Minibinder design against a leucine-rich repeat protein of Leptospira interrogans

This site on a leucine-rich repeat protein from Leptospira interrogans mixes exposed leucines with charged side chains and stretches of loop. A helical binder has to cover the greasy surface while leaving the neighbouring polar groups either paired or in water. Nothing was measured experimentally: all structures and effects on binding were computed.

Target sequence: MSDLVQLEELRLKACGVISSNELRPLVQLKSLDLEYSGIETCEDIAQMLLLEDLNLNACRRIRDFFPLRSLKRLSRLNMSHTFPDSISFLVELNNLKNLDITEAICSDLDSIVNLQNIEELKADSKIEKKWMAQQSKTK

Starting binder, 63 residues: SPLRISAKNPIPPAELNRILVQMSAEEISAEFRKYKRVLTSDQTAVFVLVYLRQEKADAEARQ

Predicted starting complex, target first:
Amino acid sequence: MSDLVQLEELRLKACGVISSNELRPLVQLKSLDLEYSGIETCEDIAQMLLLEDLNLNACRRIRDFFPLRSLKRLSRLNMSHTFPDSISFLVELNNLKNLDITEAICSDLDSIVNLQNIEELKADSKIEKKWMAQQSKTK
Amino acid sequence: SPLRISAKNPIPPAELNRILVQMSAEEISAEFRKYKRVLTSDQTAVFVLVYLRQEKADAEARQ
Repeated sequence: MSDLVQLEELRLKACGVISSNELRPLVQLKSLDLEYSGIETCEDIAQMLLLEDLNLNACRRIRDFFPLRSLKRLSRLNMSHTFPDSISFLVELNNLKNLDITEAICSDLDSIVNLQNIEELKADSKIEKKWMAQQSKTK
Repeated sequence: SPLRISAKNPIPPAELNRILVQMSAEEISAEFRKYKRVLTSDQTAVFVLVYLRQEKADAEARQ
């Protein structure tokens, strides 16, 4: 229909996005930056199956990140300053290479050592050390 | 066209929003096609969000 719904990249800083359901038509997005937004769910984002780059830094109202497992093309994810119930879904993202979980708070954060495809990890120093130690053992 | 967008004197996002909300979704789409190569990321976000909201409103008005 419109060139607007064919957009591949979107950053939302000036527009005050309150609910992610407004973005449902944008299924062609490859890059989405929702940093500091008040979205409460990943359900609508999880339908953007072409996403390669997703920034959810400081999206403090989301708890259930599990729907993001559908994003099989995702290569870069920023989940810094978030409060996930679990990060177990990350093992299902086989193309994920760049991950930022700095200041993320969840009970299973140590499980990031099981992520085999990560090329660049940003995390708190304790977690980074654990991840680095595990990577040297599997090489 | 009610818009005069250029790289040298870009319209602020808030002003762009005020202009676009007065248009139909079809008119917004035409303006986007005209200016898309010179829009900043913030201006693009305004176009997209206002378009989607106006398309919903236009669809509801046809009922």

At the start, the binder's third helix laid Val48, Leu49 and Leu52 across the target's Leu4, Leu10, Leu12, Cys15, Pro25 and Leu26, while binder Arg53 paired with target Glu22. The second helix met the target's N-terminus, and Pro13 of the first rested against target Ala14. All mutations below are in the binder, and each variant was compared with the working design, the best one up to that point.

The first variant combined p.Thr44Ile and p.Lys56Arg, and it ranked higher. Thr44 had rested against target Leu7, whereas isoleucine only grazed Leu7 and Leu10. Arg56 brushed target Asn21 and Glu22, where lysine had held no lasting contact, and binder Pro13 left target Ala14. Such light contacts did not explain the gain, but both mutations entered the working design.

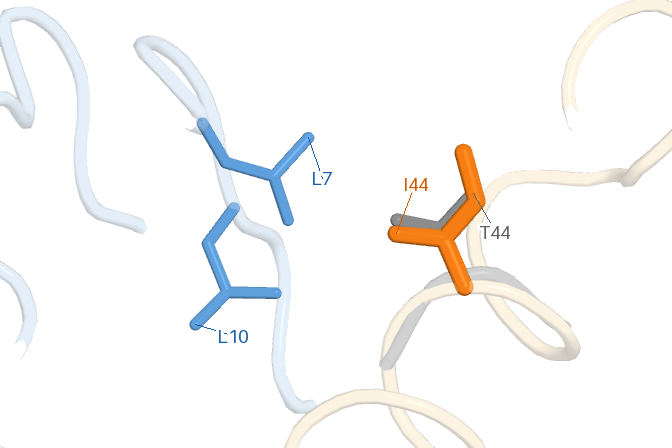
p.Thr44Ile beside target Leu7 and Leu10, with the old side chain gray, the new one orange and target residues blue. Only one of the repeated predictions is pictured each time, with dashes for its possible hydrogen bonds; the description keeps to bonds found in a majority of the models.

With p.Ser29Glu and p.Ala45Gly, predicted affinity rose. Glu29 kept serine's hydrogen bond to target Ser2 and also lay against that residue. Ala45 had pressed on target Leu12, while glycine only skimmed that region. Binder Leu49 traded target Leu12 for Glu22, Arg53 gained a hydrogen bond to the target's Val17 backbone, and Pro13 returned to Ala14. Removing a methyl group may have let the third helix settle differently. Both mutations were carried forward.

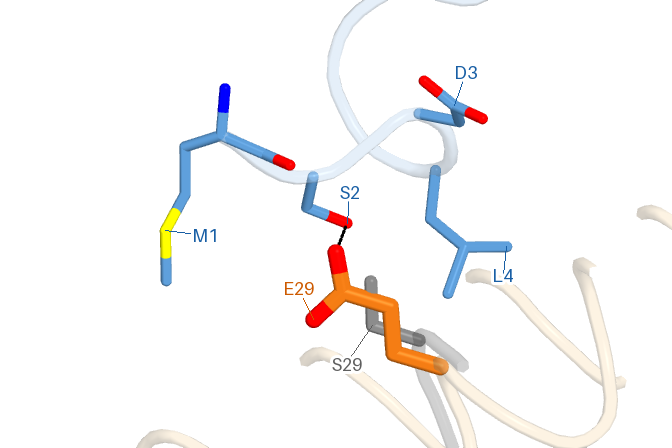
p.Ser29Glu beside target Met1, Ser2, Asp3 and Leu4.

The pair p.Pro13Met and p.Glu29Phe came out far behind in the prediction. Phe29 covered target Ser2, Asp3 and Leu4 but could not make the hydrogen bond. Met13 found no stable partner, and target Ala14 lost its contacts with both binder residues 13 and 42. Either end of the interface could have caused the drop.

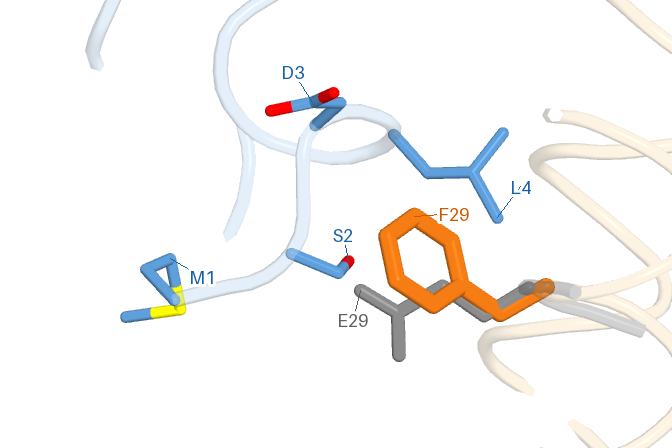
p.Glu29Phe beside target Met1, Ser2, Asp3 and Leu4.

A variant carrying p.Pro13Gln and p.Asp42Tyr ranked lower. In the working design, Asp42 formed a salt bridge with target Arg11 and, like Pro13, touched target Ala14. Tyrosine lay against target Arg11 and Lys13 instead, and Gln13 merely grazed Lys13. An uncharged ring was probably a poor substitute for a carboxylate beside these basic residues, although the proline change may have contributed.

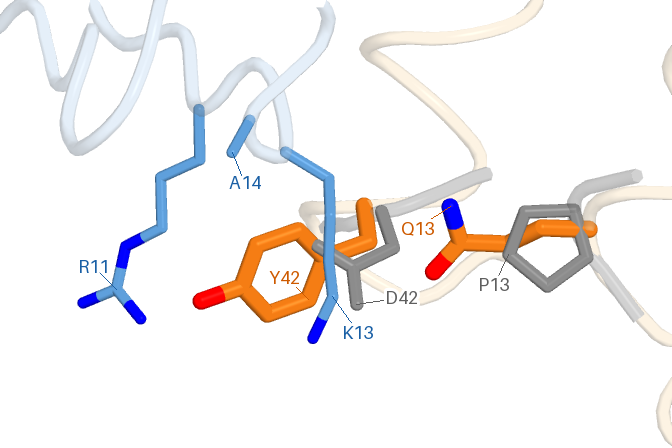
p.Asp42Tyr and p.Pro13Gln near target Arg11, Lys13 and Ala14.

Together, p.Asn17Ser and p.Glu29Val left predicted affinity about level, and neither was kept. Binder position 17 had no lasting target contact in either form. Val29 gave up the hydrogen bond to target Ser2 and only brushed Ser2 and Leu4, which suggested that this bond was dispensable.

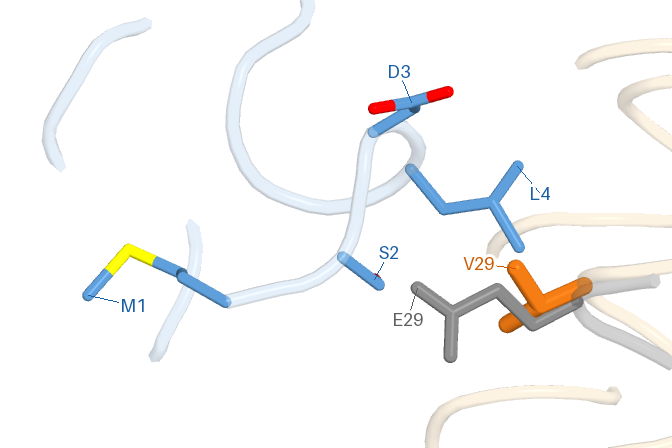
p.Glu29Val beside target Met1, Ser2, Asp3 and Leu4.

The combination of p.Asp42Glu and p.Leu52Asp was predicted to bind far worse, and the binder could not be placed reliably. Leu52 had covered target Pro25 and Leu26, where aspartate would have to shed water without finding a countercharge. That seemed a likelier cause than lengthening the acid that paired with target Arg11, but the two were not separated.

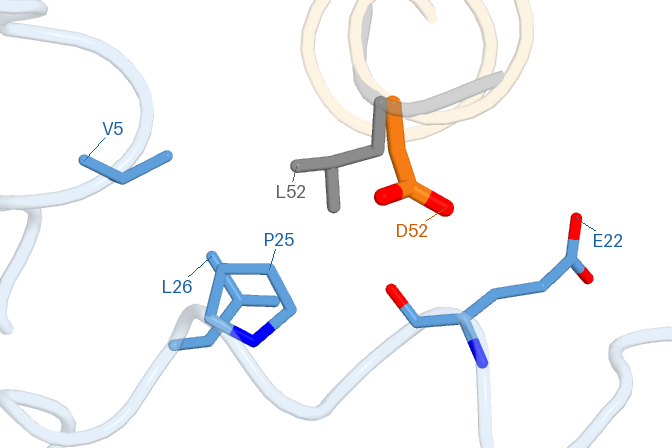
p.Leu52Asp laid onto the earlier design's pose, near target Val5, Glu22, Pro25 and Leu26.

Introducing p.Tyr51Phe with p.Arg56Lys left the ranking essentially unchanged. Phenylalanine sat against target Ser2 and Leu4 as tyrosine had, and lysine grazed target Asn21 as arginine had. The working design stayed as it was.

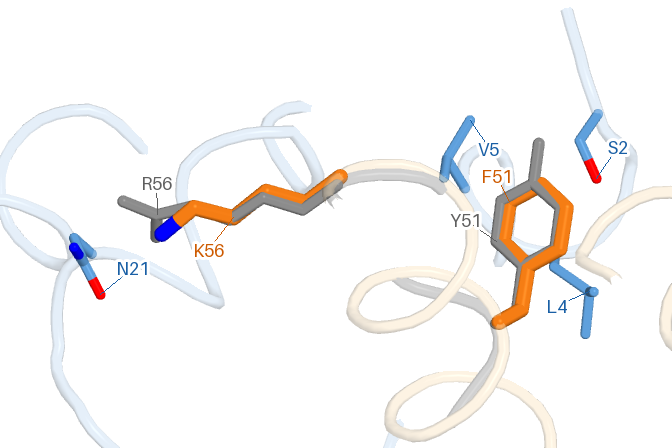
p.Tyr51Phe and p.Arg56Lys near target Ser2, Leu4, Val5 and Asn21.

On its own, p.Tyr51Phe also ranked about the same and was not adopted. The ring still met target Ser2 and Leu4, so the hydroxyl apparently added little. By comparison with the preceding variant, so did the choice of arginine over lysine at binder position 56.

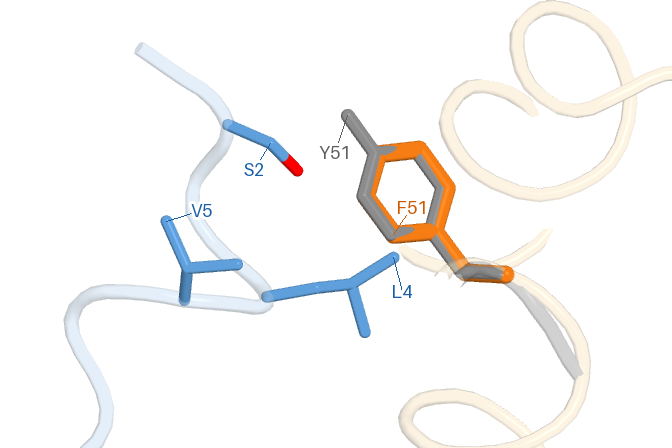
p.Tyr51Phe beside target Ser2, Leu4 and Val5.

Predicted affinity fell with p.Gly45Ala and p.Leu49Ile. The restored methyl group at 45 pressed on target Leu12. Leu49 had reached target Cys15, Ile18 and Glu22, whereas isoleucine met Leu12 and Cys15, and binder Val48 lost target Leu4. Both new side chains thus leaned on the same leucine, possibly displacing the helix.

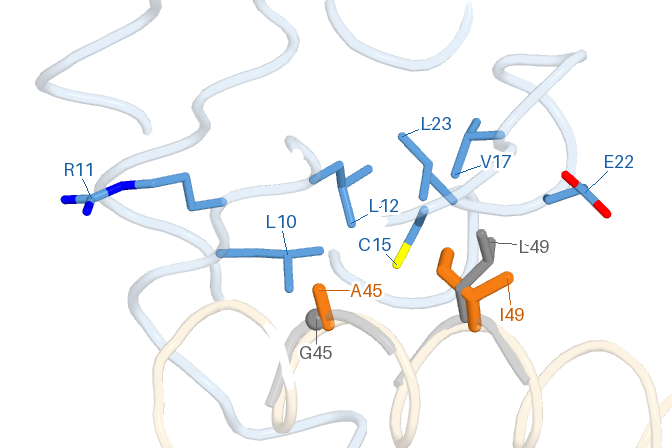
p.Leu49Ile and p.Gly45Ala near target Leu10, Arg11, Leu12, Cys15, Val17, Glu22 and Leu23.

The variant with p.Arg33Asn and p.Leu52Phe ranked far lower, and its position on the target was uncertain. Arg33 had only skimmed target Met1 and Asp3 in the working design, while Leu52 was well seated on target Pro25 and Leu26. A rigid ring may have been too bulky there, though losing the arginine could also have mattered.

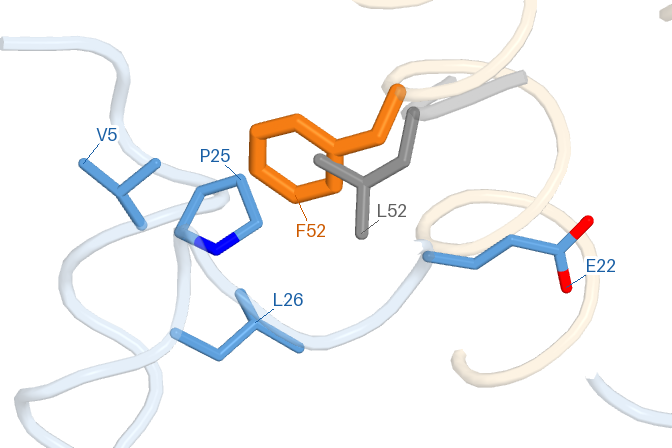
p.Leu52Phe near target Val5, Glu22, Pro25 and Leu26.

The single mutation p.Tyr51Asn was predicted to bind worse. Asparagine still touched target Leu4 but no longer reached Ser2. Since phenylalanine had been tolerated, the useful feature was probably the broad ring, whose cover a small polar amide could not supply.

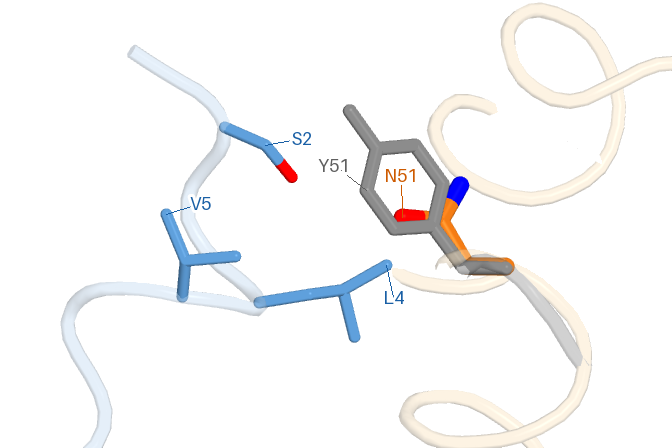
p.Tyr51Asn beside target Ser2, Leu4 and Val5.

Pairing p.Glu29Ser with p.Ile44Asp put the design far behind in the prediction, with no dependable binding geometry. Glu29 had bonded to target Ser2, but so had serine in the starting design. Suspicion therefore fell mainly on Asp44, which would bring a charge beside target Leu7 and Leu10, where isoleucine had made light nonpolar contact.

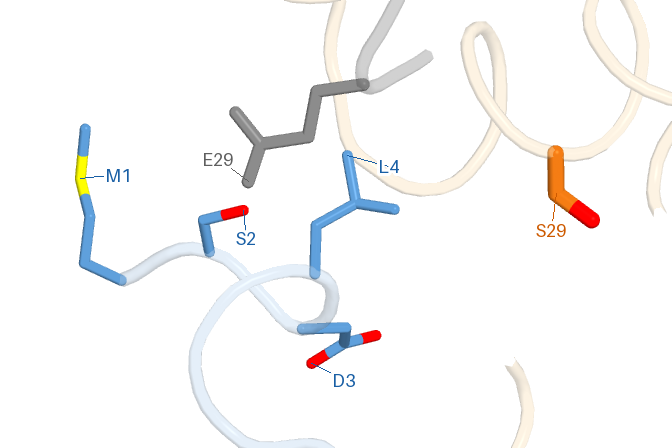
p.Glu29Ser laid onto the earlier design's pose, near target Met1, Ser2, Asp3 and Leu4.

Under p.Leu52Met and p.Arg56Tyr, predicted affinity fell sharply and no trustworthy complex emerged. Methionine is nonpolar but lacks the branched shape that had fitted target Pro25 and Leu26, and tyrosine added a ring where arginine had only brushed target Asn21. Their effects could not be told apart.

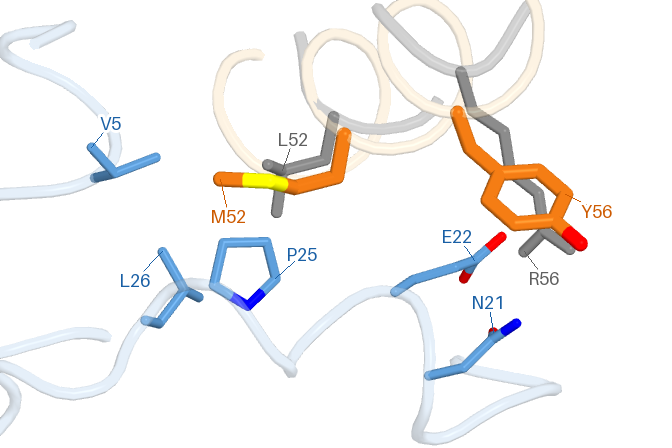
p.Leu52Met and p.Arg56Tyr near target Val5, Asn21, Glu22, Pro25 and Leu26.

By itself, p.Leu49Asp ranked far lower and left the binder's placement unresolved. Leucine had lain against target Cys15, Ile18 and Glu22. Aspartate would both remove that nonpolar cover and put a negative charge near the glutamate, a plausible double penalty.

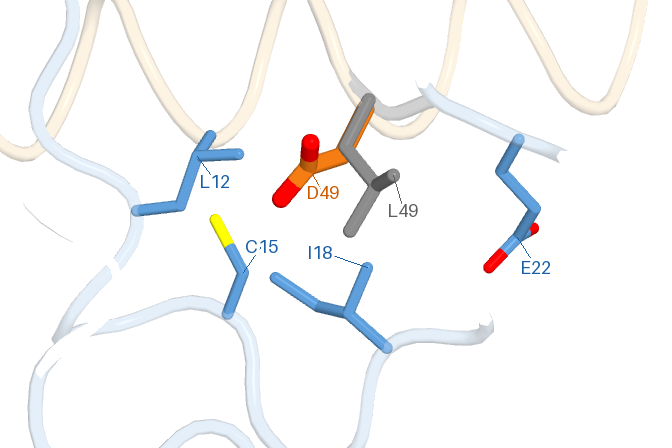
p.Leu49Asp laid onto the earlier design's pose, near target Leu12, Cys15, Ile18 and Glu22.

The variant bearing p.Leu49Tyr and p.Arg53Lys came out behind in the prediction. Tyr49 exchanged target Cys15 for Leu12 and gained a hydrogen bond to the target's Ser19 backbone. Lys53 still touched target Glu22 but lost arginine's salt bridge to it and the hydrogen bond to the Val17 backbone. Binder Pro13 and Asp42 also left target Ala14, as the first helix took up contacts with Cys15. The new contacts apparently did not repay these losses.

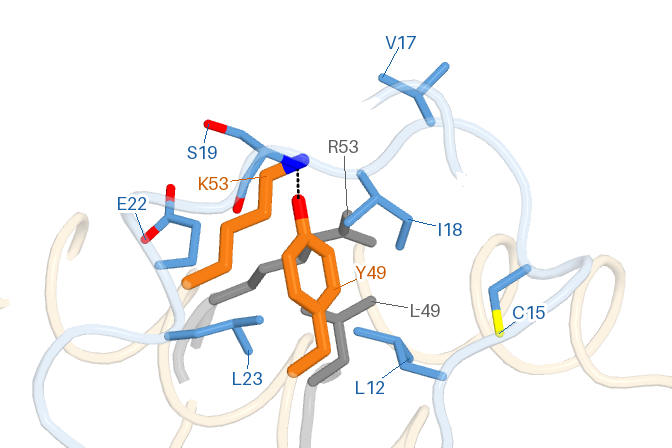
p.Leu49Tyr and p.Arg53Lys near target Leu12, Cys15, Val17, Ile18, Ser19, Glu22 and Leu23.

Alone, p.Leu49Ile was predicted to bind better, and it joined the working design. Isoleucine kept target Cys15 and Ile18 and exchanged Glu22 for Leu12, a more suitable neighbour for a hydrocarbon side chain. The same mutation had ranked lower alongside p.Gly45Ala, so the alanine was the liability in that pair. Glycine probably left the room that isoleucine needed at target Leu12.

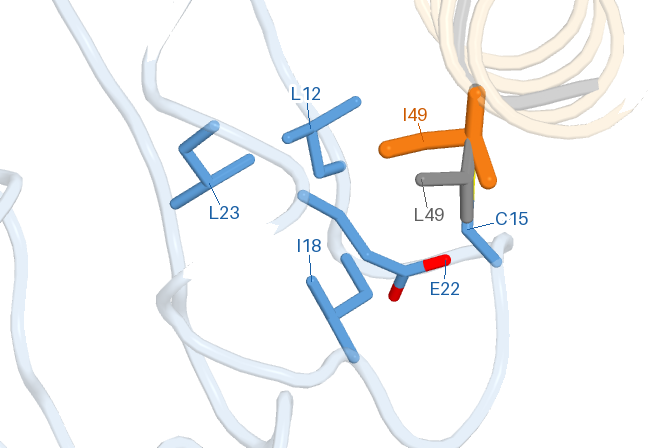
p.Leu49Ile near target Leu12, Cys15, Ile18, Glu22 and Leu23.

With p.Asp42Trp and p.Ile49Val, the design ranked far lower. Tryptophan lay along target Arg11 and Lys13 without aspartate's salt bridge, and binder Pro13 lost target Ala14. Valine, one carbon shorter than isoleucine, kept target Leu12 but fell short of Cys15 and Ile18. Both losses may have counted.

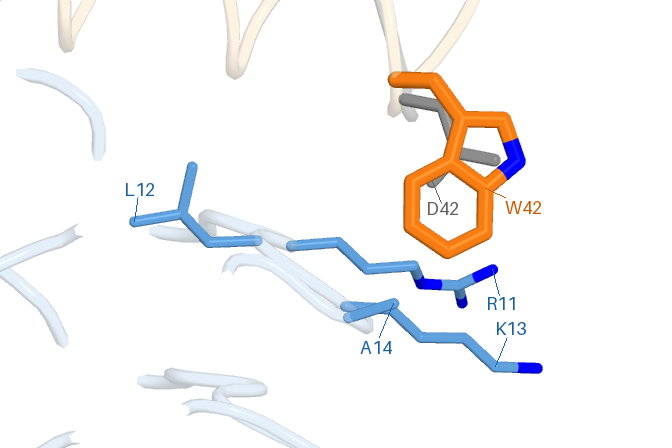
p.Asp42Trp near target Arg11, Leu12, Lys13 and Ala14.

The mutations p.Tyr51His and p.Arg53Tyr together lowered predicted affinity greatly, and the modelled complex was unreliable. Histidine offered a smaller, more polar ring for target Ser2 and Leu4. Tyrosine could not reproduce arginine's charge pairing with target Glu22, and the bond to the Val17 backbone was presumably at risk too.

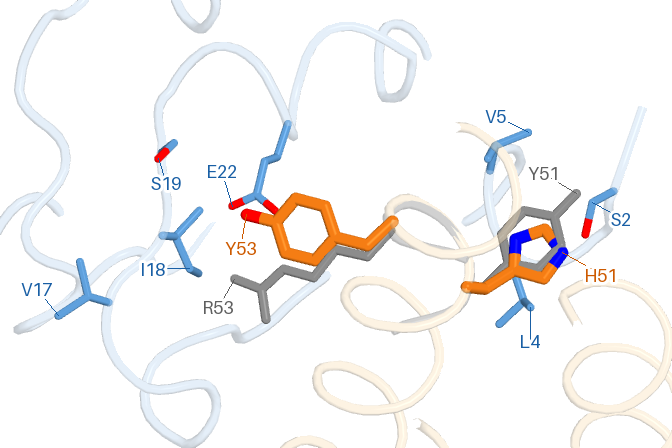
p.Arg53Tyr and p.Tyr51His laid onto the earlier design's pose, near target Ser2, Leu4, Val5, Val17, Ile18, Ser19 and Glu22.

The best design overall carried p.Ser29Glu, p.Thr44Ile, p.Ala45Gly, p.Leu49Ile and p.Lys56Arg. It ranked far higher than the start, and its interface was predicted with confidence.

Final binder: SPLRISAKNPIPPAELNRILVQMSAEEIEAEFRKYKRVLTSDQIGVFVIVYLRQERADAEARQ

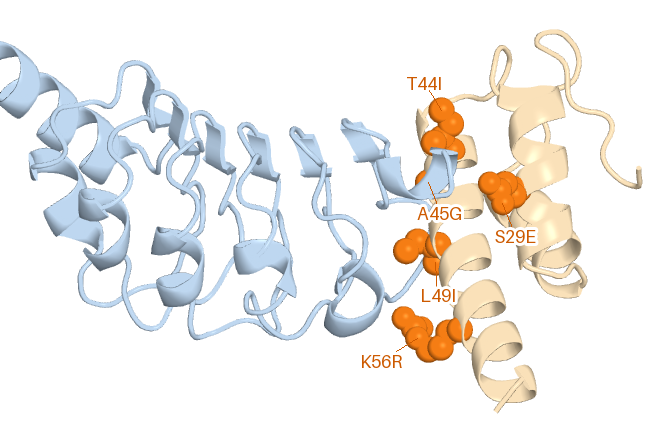
The whole final complex, with the target pale blue, the binder pale orange and side chains that differ from the start as orange spheres.

For this target, the predictions favor a closely fitted nonpolar face on the binder's third helix. Val48, never varied, covered target Leu4, Leu10 and Leu26. Isoleucine at 49 spanned target Leu12, Cys15 and Ile18, and did best with glycine at 45. Position 51 was served equally by tyrosine or phenylalanine over target Ser2 and Leu4. Leucine at 52 suited target Pro25 and Leu26, although its replacements were all tested alongside other mutations.

Around that face, the predictions favor binder Asp42 opposite target Arg11, Arg53 opposite Glu22 and the Val17 backbone, and Pro13 against Ala14, again on evidence from paired mutations. Binder Lys36, also never varied, paired with target Asp3. Position 29 appeared to accept glutamate or valine, and position 56 either arginine or lysine. The changes to avoid are aspartate at 49 and probably at 44 or 52, a small polar residue at 51, alanine at 45 beside Ile49, and probably aromatic rings in place of the charged residues at 42 and 53.